# Side-chain chemistry of a minibinder against an Asterias lectin-like protein

The site on this alpha-N-acetylgalactosamine-specific lectin-like protein from Asterias posed a mixed chemical problem. Aromatic and aliphatic side chains lay among polar and charged ones, across a helix, a short strand and loops. An 81-residue helical minibinder had to cover nonpolar surface without stranding polar groups. All structures and outcomes here came from computational prediction, not measurement.

Target sequence: MYENPSCPESWHYWGNSCYMITETTFTWADAKDECRNLGGVLGVPSSDQENEFILQLVKHKEPVWLDCNDQEVEGNWKCREGNVEVAYRNWYSTEPNNQEGDEDCAALNKGLGNENQWHDGSCSREERALCKMADRPLLHV

Starting binder: MVEEIVKKIEDFLKKKGIKELIEIWEKARPEFIEILEKGRGRSSEAVMTILKLRNSFYDLIEGDKELDKLWDEVMREYHKQ

Folding the sequences together gives this model.
């Protein structure tokens, strides 16, 4: 007989999905790989409500990577959850400001305040990863 | 087990002696216990309640490994349900 588990250990349930923030840091590309290795994808909020949940999930005022970048066309930001485009944005007041050539990846930083917490940064920086189960339903609902 | 978790939280709070945090805990205590005891802690509202309480501790206490261990245990108990 199967139980109806909602999320793996150390993952947090919200909105029919499971989330975790890694304890170690990664470049943006490695963060995507790590989330896949853990069974999910690098996350990105799709609404104010999801963004607020992620802010509560973050314990510290350190950035976490989101699955958004403008590496293909500077200034043209693409955010994806897995293969699905996400239109929601929550850029900090002056972000993204297209200042440096390799600051093409997005992070959420709780330390920027309670509103508009996204900023761009170098994809080679090492930050914690926000991982989300890729829209998987709970095993038994 | 919920009783053990509550005792650990209260022992931690007594050790730290931060009045504002003790008051926050006292207000949250009944709902915290209800969430952990009912085994229905998988709702979005329940997880937000637990995380907001956790963050009240982290807003007032920085760089404390005992706090990290405490909340790891709380979250394990919450997810067992």
């Amino acid at each position: 007989m199967y139980e109806n588990p909602s999320c793996p250990e150390s993952w947090h349930y919200w909105g029919n999905s499971c989330y975790m923030i890694t304890e170690t840091t990664f470049t943006w590309a490695d963060a995507k790989d790590e989330c896949r290795n853990l069974g999910g994808v690098l996350g990105v909020p799709s609404s104010d409500q999801e963004n607020e949940f992620i802010l509560q999930l973050v314990k510290h005022k350190e950035p976490v990577w989101l699955d958004c970048n403008d590496q293909e066309v500077e200034g043209n930001w693409k955010c994806r959850e897995g293969n699905v485009e996400v239109a929601y944005r929550n850029w900090y007041s002056t972000e993204p400001n297209n200042q440096e050539g390799d600051e093409d990846c997005a992070a959420l930083n709780k330390g920027l305040g309670n509103e508009n917490q996204w900023h761009d940064g170098s994809c080679s920086r090492e930050e914690r990863a926000l991982c989300k189960m890729a829209d998987r339903p709970l095993l038994h609902v | 087990m919920v009783e053990e978790i509550v005792k650990k939280i209260e022992d931690f709070l007594k050790k730290k002696g931060i009045k504002e945090l003790i008051e926050i805990w006292e207000k949250a205590r009944p709902e915290f216990i209800e969430i952990l005891e009912k085994g229905r802690g998988r709702s979005s509202e329940a997880v937000m309640t637990i995380l907001k309480l956790r963050n009240s501790f982290y807003d007032l206490i920085e760089g404390d490994k005992e706090l990290d261990k405490l909340w790891d245990e709380v979250m394990r108990e919450y997810h067992k349900q």

Each mutant was built on, and compared with, the working design, meaning the best so far. Residues belong to the binder unless labelled as the target's.

## 1. Ser43→Met and Leu51→Phe

This mutant was predicted to bind more weakly. In helix 3, Leu51 had rested against target Phe53, Gln56 and Leu57; phenylalanine traded Phe53 for target His12, while Val47 picked up Phe53. Loop position 43 only grazed target Tyr13 either way. The rigid ring may have fitted less well than leucine.

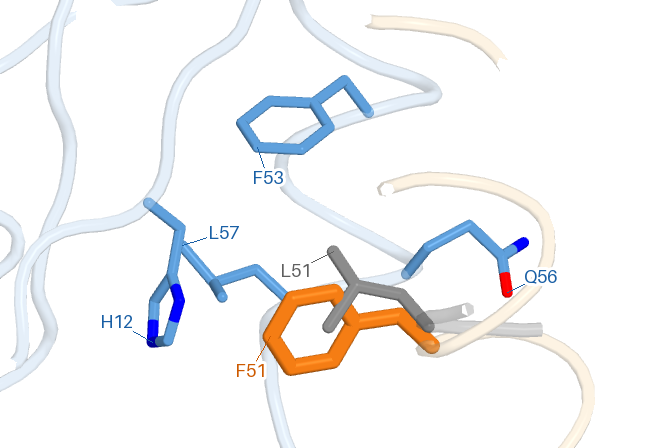
Leu51→Phe beside target His12, Phe53, Gln56 and Leu57, with the old side chain gray, the new one orange and target residues blue. Here and below, any dashes link polar atoms that lie close in one sampled model; the text counts only contacts that most of the models share.

## 2. Leu51→Ser and Arg76→Phe

The pair scored far below the working design, and no reliable complex emerged. Arg76, in helix 4, had only brushed target Glu9. Small, polar serine probably left target Phe53 and Leu57 poorly covered, though either mutation could have contributed.

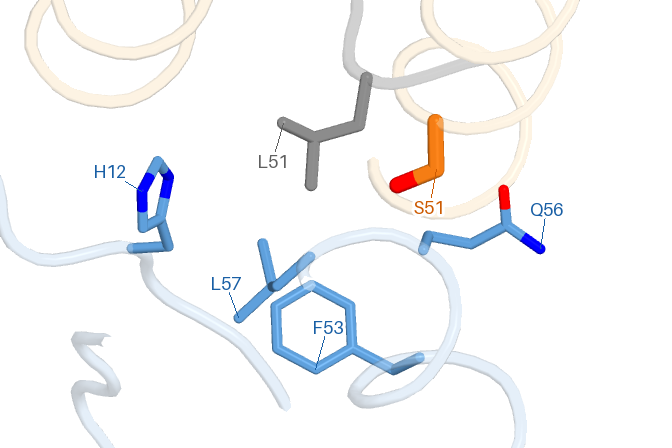
Leu51→Ser with target His12, Phe53, Gln56 and Leu57.

## 3. Met75→His and His79→Gln

The calculation favored this mutant, which became the working design. Met75 had scarcely reached target His12, whereas histidine lay against target Ser10, Trp11 and His12 and hydrogen-bonded to the Trp11 backbone. Gln79 kept its predecessor's bond to that backbone and added one to the backbone of target Cys7. Together they plausibly anchored helix 4 better, although Val47 lost contact with target Trp14.

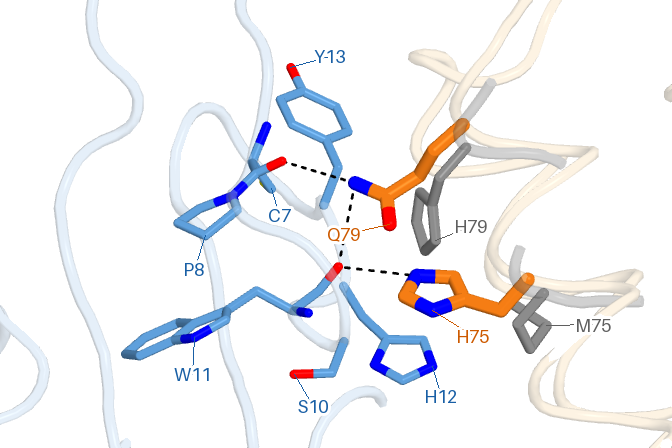
Met75→His and His79→Gln among target Cys7, Pro8, Ser10, Trp11, His12 and Tyr13.

## 4. Asn55→Gln and Tyr58→Arg

This was a far poorer predicted binder, with no dependable placement. In helix 3, Asn55 had hydrogen-bonded to the side chain and backbone of target Gln56, and Tyr58 had leaned on target Lys59 and His60. A longer amide may have overshot, and arginine may have been repelled by the lysine.

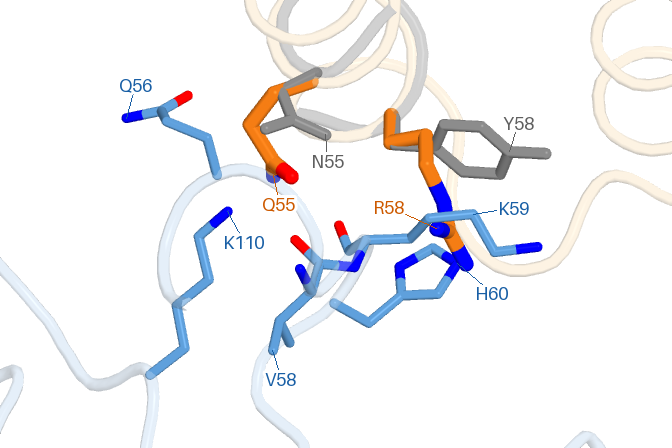
Asn55→Gln and Tyr58→Arg, overlaid on the earlier pose, near target Gln56, Lys59 and His60.

## 5. Ile18→Asn and Gln79→Arg

The mutant scored level with the working design and was not kept. Loop position 18 had no lasting target contact in either form. Arg79 retained the backbone bond to target Cys7 but dropped that to Trp11, suggesting some latitude for a long hydrogen-bond donor.

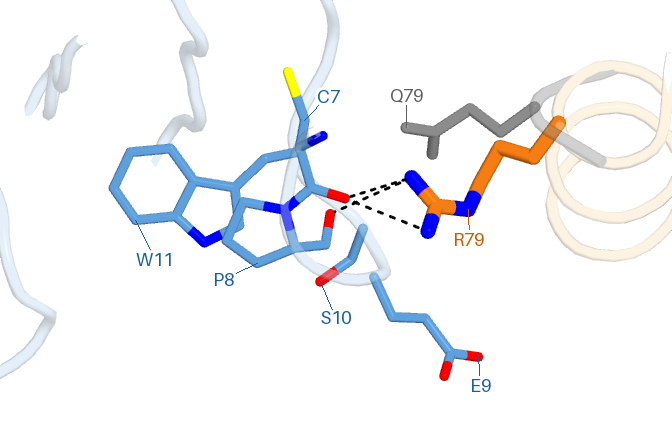
Gln79→Arg beside the target loop from Cys7 to Trp11.

## 6. Ser56→Ala and Gln79→Glu

The calculation strongly disfavored this pair and left its binding mode uncertain. Ser56, in helix 3, had made no persistent target contact, so suspicion fell on position 79. Glutamate resembles glutamine in shape but cannot donate hydrogen bonds to backbone carbonyls, and it would bring negative charge near target Glu9.

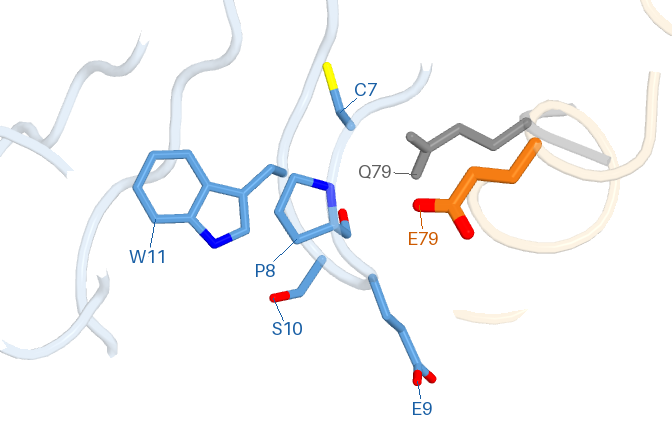
Gln79→Glu, overlaid on the earlier pose, beside target Cys7 through Trp11.

## 7. Glu20→Lys and His75→Leu

Predicted binding was essentially unchanged, and the working design stayed. Position 20, in helix 2, remained outside the interface. Leu75 kept contact with target His12 but gave up Ser10 and Trp11, including the backbone bond, and Met48 lost target Trp14. The contacts did not explain why these losses cost so little.

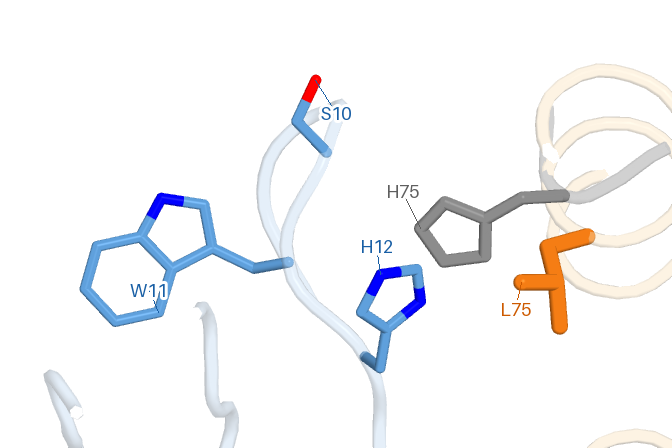
His75→Leu with target Ser10, Trp11 and His12.

## 8. Met48→Phe and His75→Val

This mutant was predicted to bind far more weakly, and it could not be placed with confidence. Flexible Met48, in helix 3, had spanned target Trp14, Glu52, Phe53 and Gln56, a surface that a stiff ring might not follow. Valine may also have been too short to reach target His12.

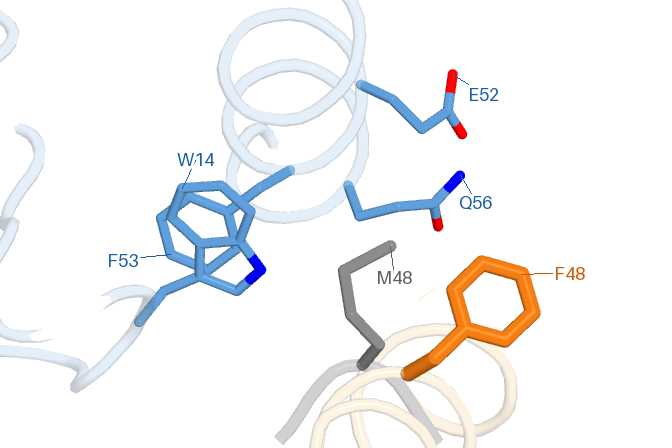
Met48→Phe, overlaid on the earlier pose, among target Trp14, Glu52, Phe53 and Gln56.

## 9. Arg54→Phe and His75→Ala

These mutations scored far below the working design, without a trustworthy complex. Arg54 had hydrogen-bonded to the backbone of target Gln56 and Leu57, at the end of their helix, and lain along target Lys59. Phenylalanine could not supply those bonds, and alanine removed the ring at position 75; both losses may have mattered.

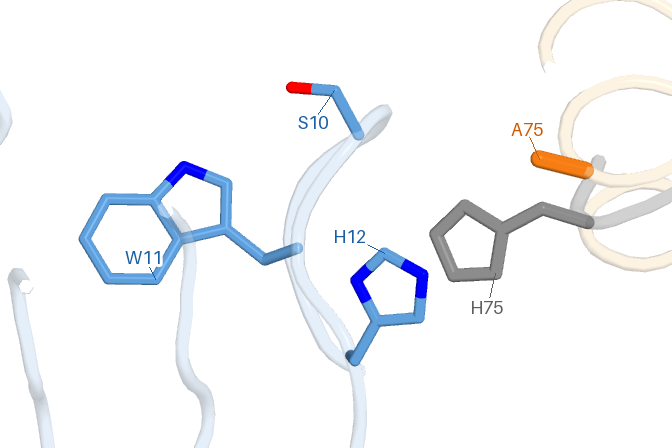
His75→Ala, overlaid on the earlier pose, with target Ser10, Trp11 and His12.

## 10. Leu51→Phe and Arg76→Met

The result was a poorer predicted binder. Phe51 kept leucine's partners and added target His12, but His75 lost target Ser10 and its backbone bond to Trp11. Met76 gave up arginine's faint contact with target Glu9. As in mutant 1, the ring reached His12 without evident benefit, perhaps crowding the interface.

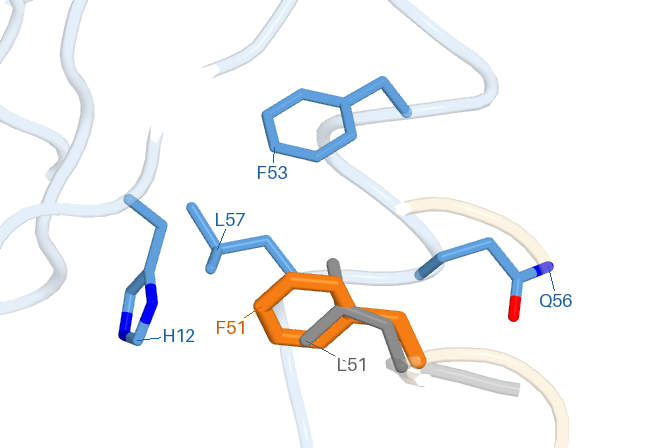
Leu51→Phe against target His12, Phe53, Gln56 and Leu57.

## 11. Met48→Lys and Lys52→Arg

This pair was heavily disfavored by the calculation, and its position on the target was unresolved. Lys52 had lain against target Gln56, a role arginine might be expected to fill. The likelier cost was placing a charge at position 48, beside target Trp14 and Phe53.

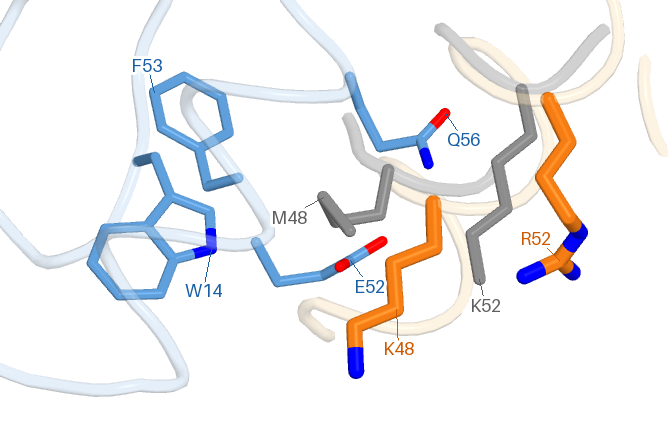
Met48→Lys and Lys52→Arg, overlaid on the earlier pose, near target Trp14, Glu52, Phe53 and Gln56.

## 12. Arg42→Lys and Glu66→Asp

This mutant was predicted to bind more tightly and became the working design. Loop residue Arg42 had touched target Asn4 and Pro5, bonding to the Pro5 backbone; lysine instead lay against Pro5 and target Tyr13. Position 66, in helix 4, stayed clear of the target, and Met48 lost target Trp14. Lysine's methylenes may have suited the two rings, but the contacts did not clearly explain the gain.

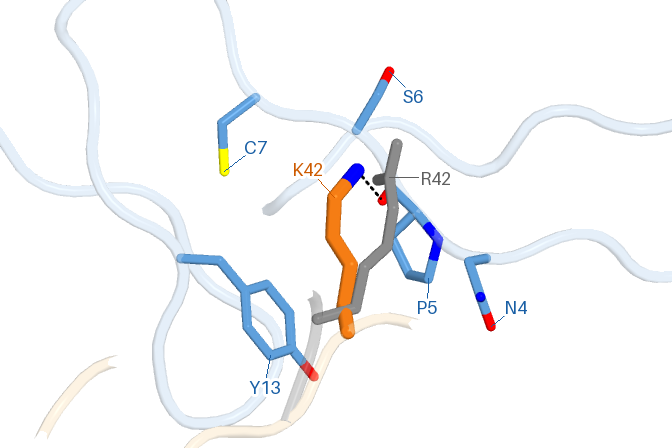
Arg42→Lys with target Asn4, Pro5, Ser6, Cys7 and Tyr13.

## 13. Ser44→Val and Gln79→Asp

Predicted binding was much weaker, with no credible docked arrangement. Ser44, in helix 3, had nestled against target Trp14 and hydrogen-bonded to the Gly15 backbone, a bond valine's side chain cannot form. Gln79 by now only skimmed target Cys7 and its neighbors, but an acid there may again have been unwelcome.

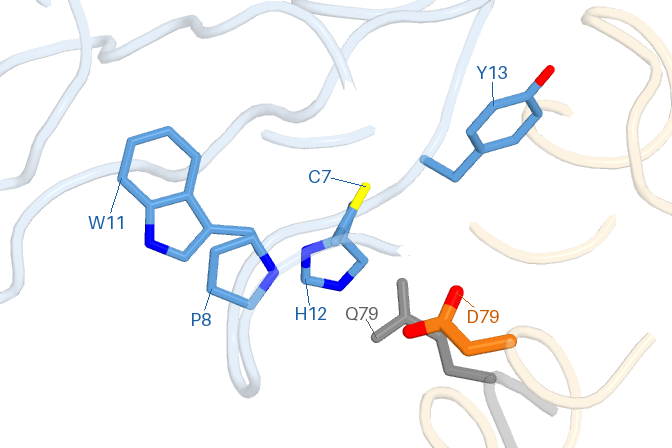
Gln79→Asp, overlaid on the earlier pose, near target Cys7, Pro8, Trp11, His12 and Tyr13.

## 14. Val47→Leu and His75→Leu

The mutant scored far below the working design. Leu47, in helix 3, met target Phe53 instead of Tyr13. Leu75 kept target His12 but lost the Trp11 backbone bond, and Arg76 left target Glu9. Since Leu75 had been tolerated in mutant 7, the larger residue at 47 was the likelier cause, although the background had changed.

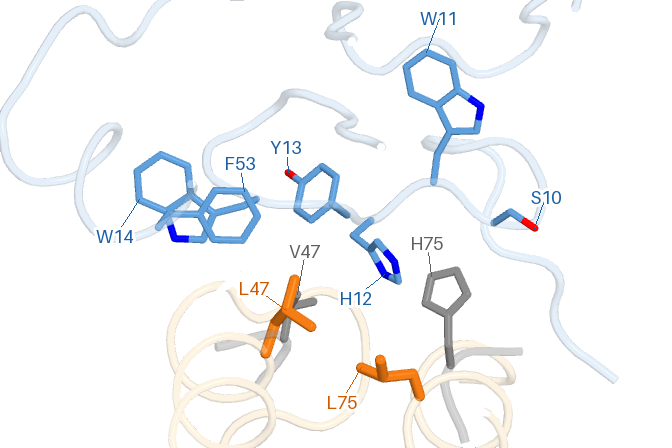
Val47→Leu and His75→Leu with target Ser10 through Trp14 and Phe53.

## 15. Val47→Gln and Arg54→His

The calculation strongly disfavored this combination. Gln47 touched target His12 and bonded to the Tyr13 backbone, but both it and Lys42 lost their packing against Tyr13. His54 still met target Lys59 yet lacked arginine's backbone bonds to target Gln56 and Leu57. The new bond apparently could not offset these losses.

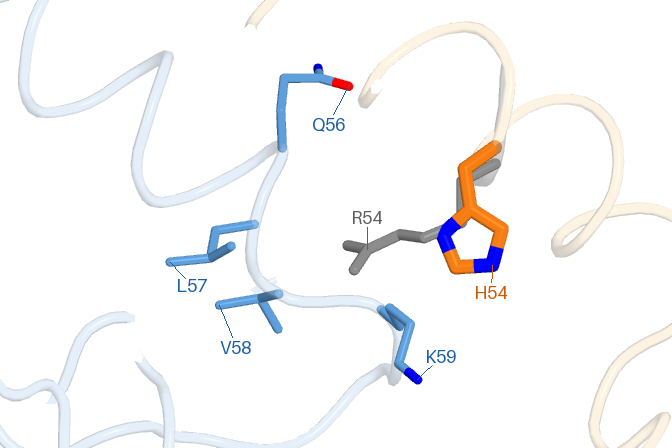
Arg54→His beside target Gln56, Leu57, Val58 and Lys59.

## 16. Leu51→Glu and His75→Thr

This was a much poorer predicted binder, with no well-defined pose. Glutamate would have pressed a charge against target Phe53 and Leu57, probably at a high desolvation cost. Short threonine may also have missed histidine's partners, target Trp11 and His12.

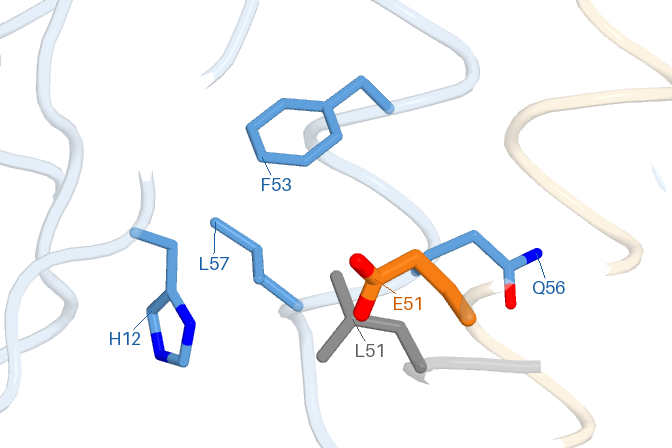
Leu51→Glu with target His12, Phe53, Gln56 and Leu57.

## The final design

Mutant 12 was the best overall, carrying Arg42→Lys, Glu66→Asp, Met75→His and His79→Gln. It scored far above the starting binder, and its interface was predicted with confidence.

Final binder: MVEEIVKKIEDFLKKKGIKELIEIWEKARPEFIEILEKGRGKSSEAVMTILKLRNSFYDLIEGDKDLDKLWDEVHREYQKQ

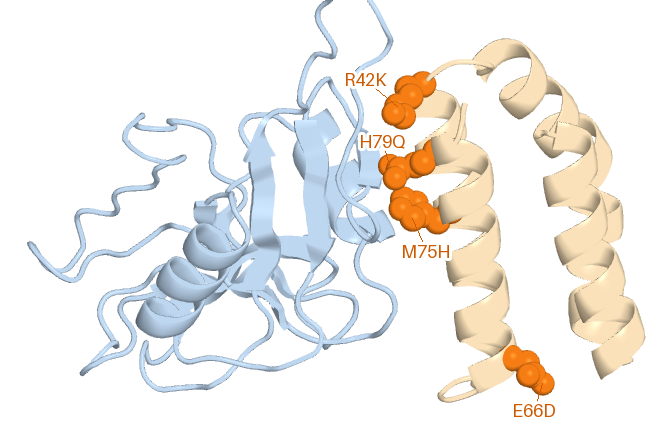
The final complex, with the target pale blue, the binder pale orange and side chains changed from the start as orange spheres.

## What the target wants

Because mutations came in pairs, single-position preferences remained inferences. The predictions favored a nonpolar center on helix 3: compact Val47 against target Tyr13, flexible Met48 against Phe53, and Leu51 against Phe53 and Leu57. Around it they favored hydrogen bonds from small Ser44 to the target's Gly15 backbone, long Arg54 to its Gln56 and Leu57 backbone, and Asn55 to its Gln56. Lys52 and Tyr58 added packing against target Gln56 and Lys59, respectively.

At the edges, the preferred design set Lys42 against target Pro5 and Tyr13, His75 against Trp11 and His12, and Arg76 in a salt bridge with Glu9. Position 79 accepted glutamine or arginine.

The predictions argued against rings or charges at 48 and 51, serine at 51, larger residues at 47, loss of the hydrogen-bonding side chains at 44 and 54, short residues at 75, and acids at 79.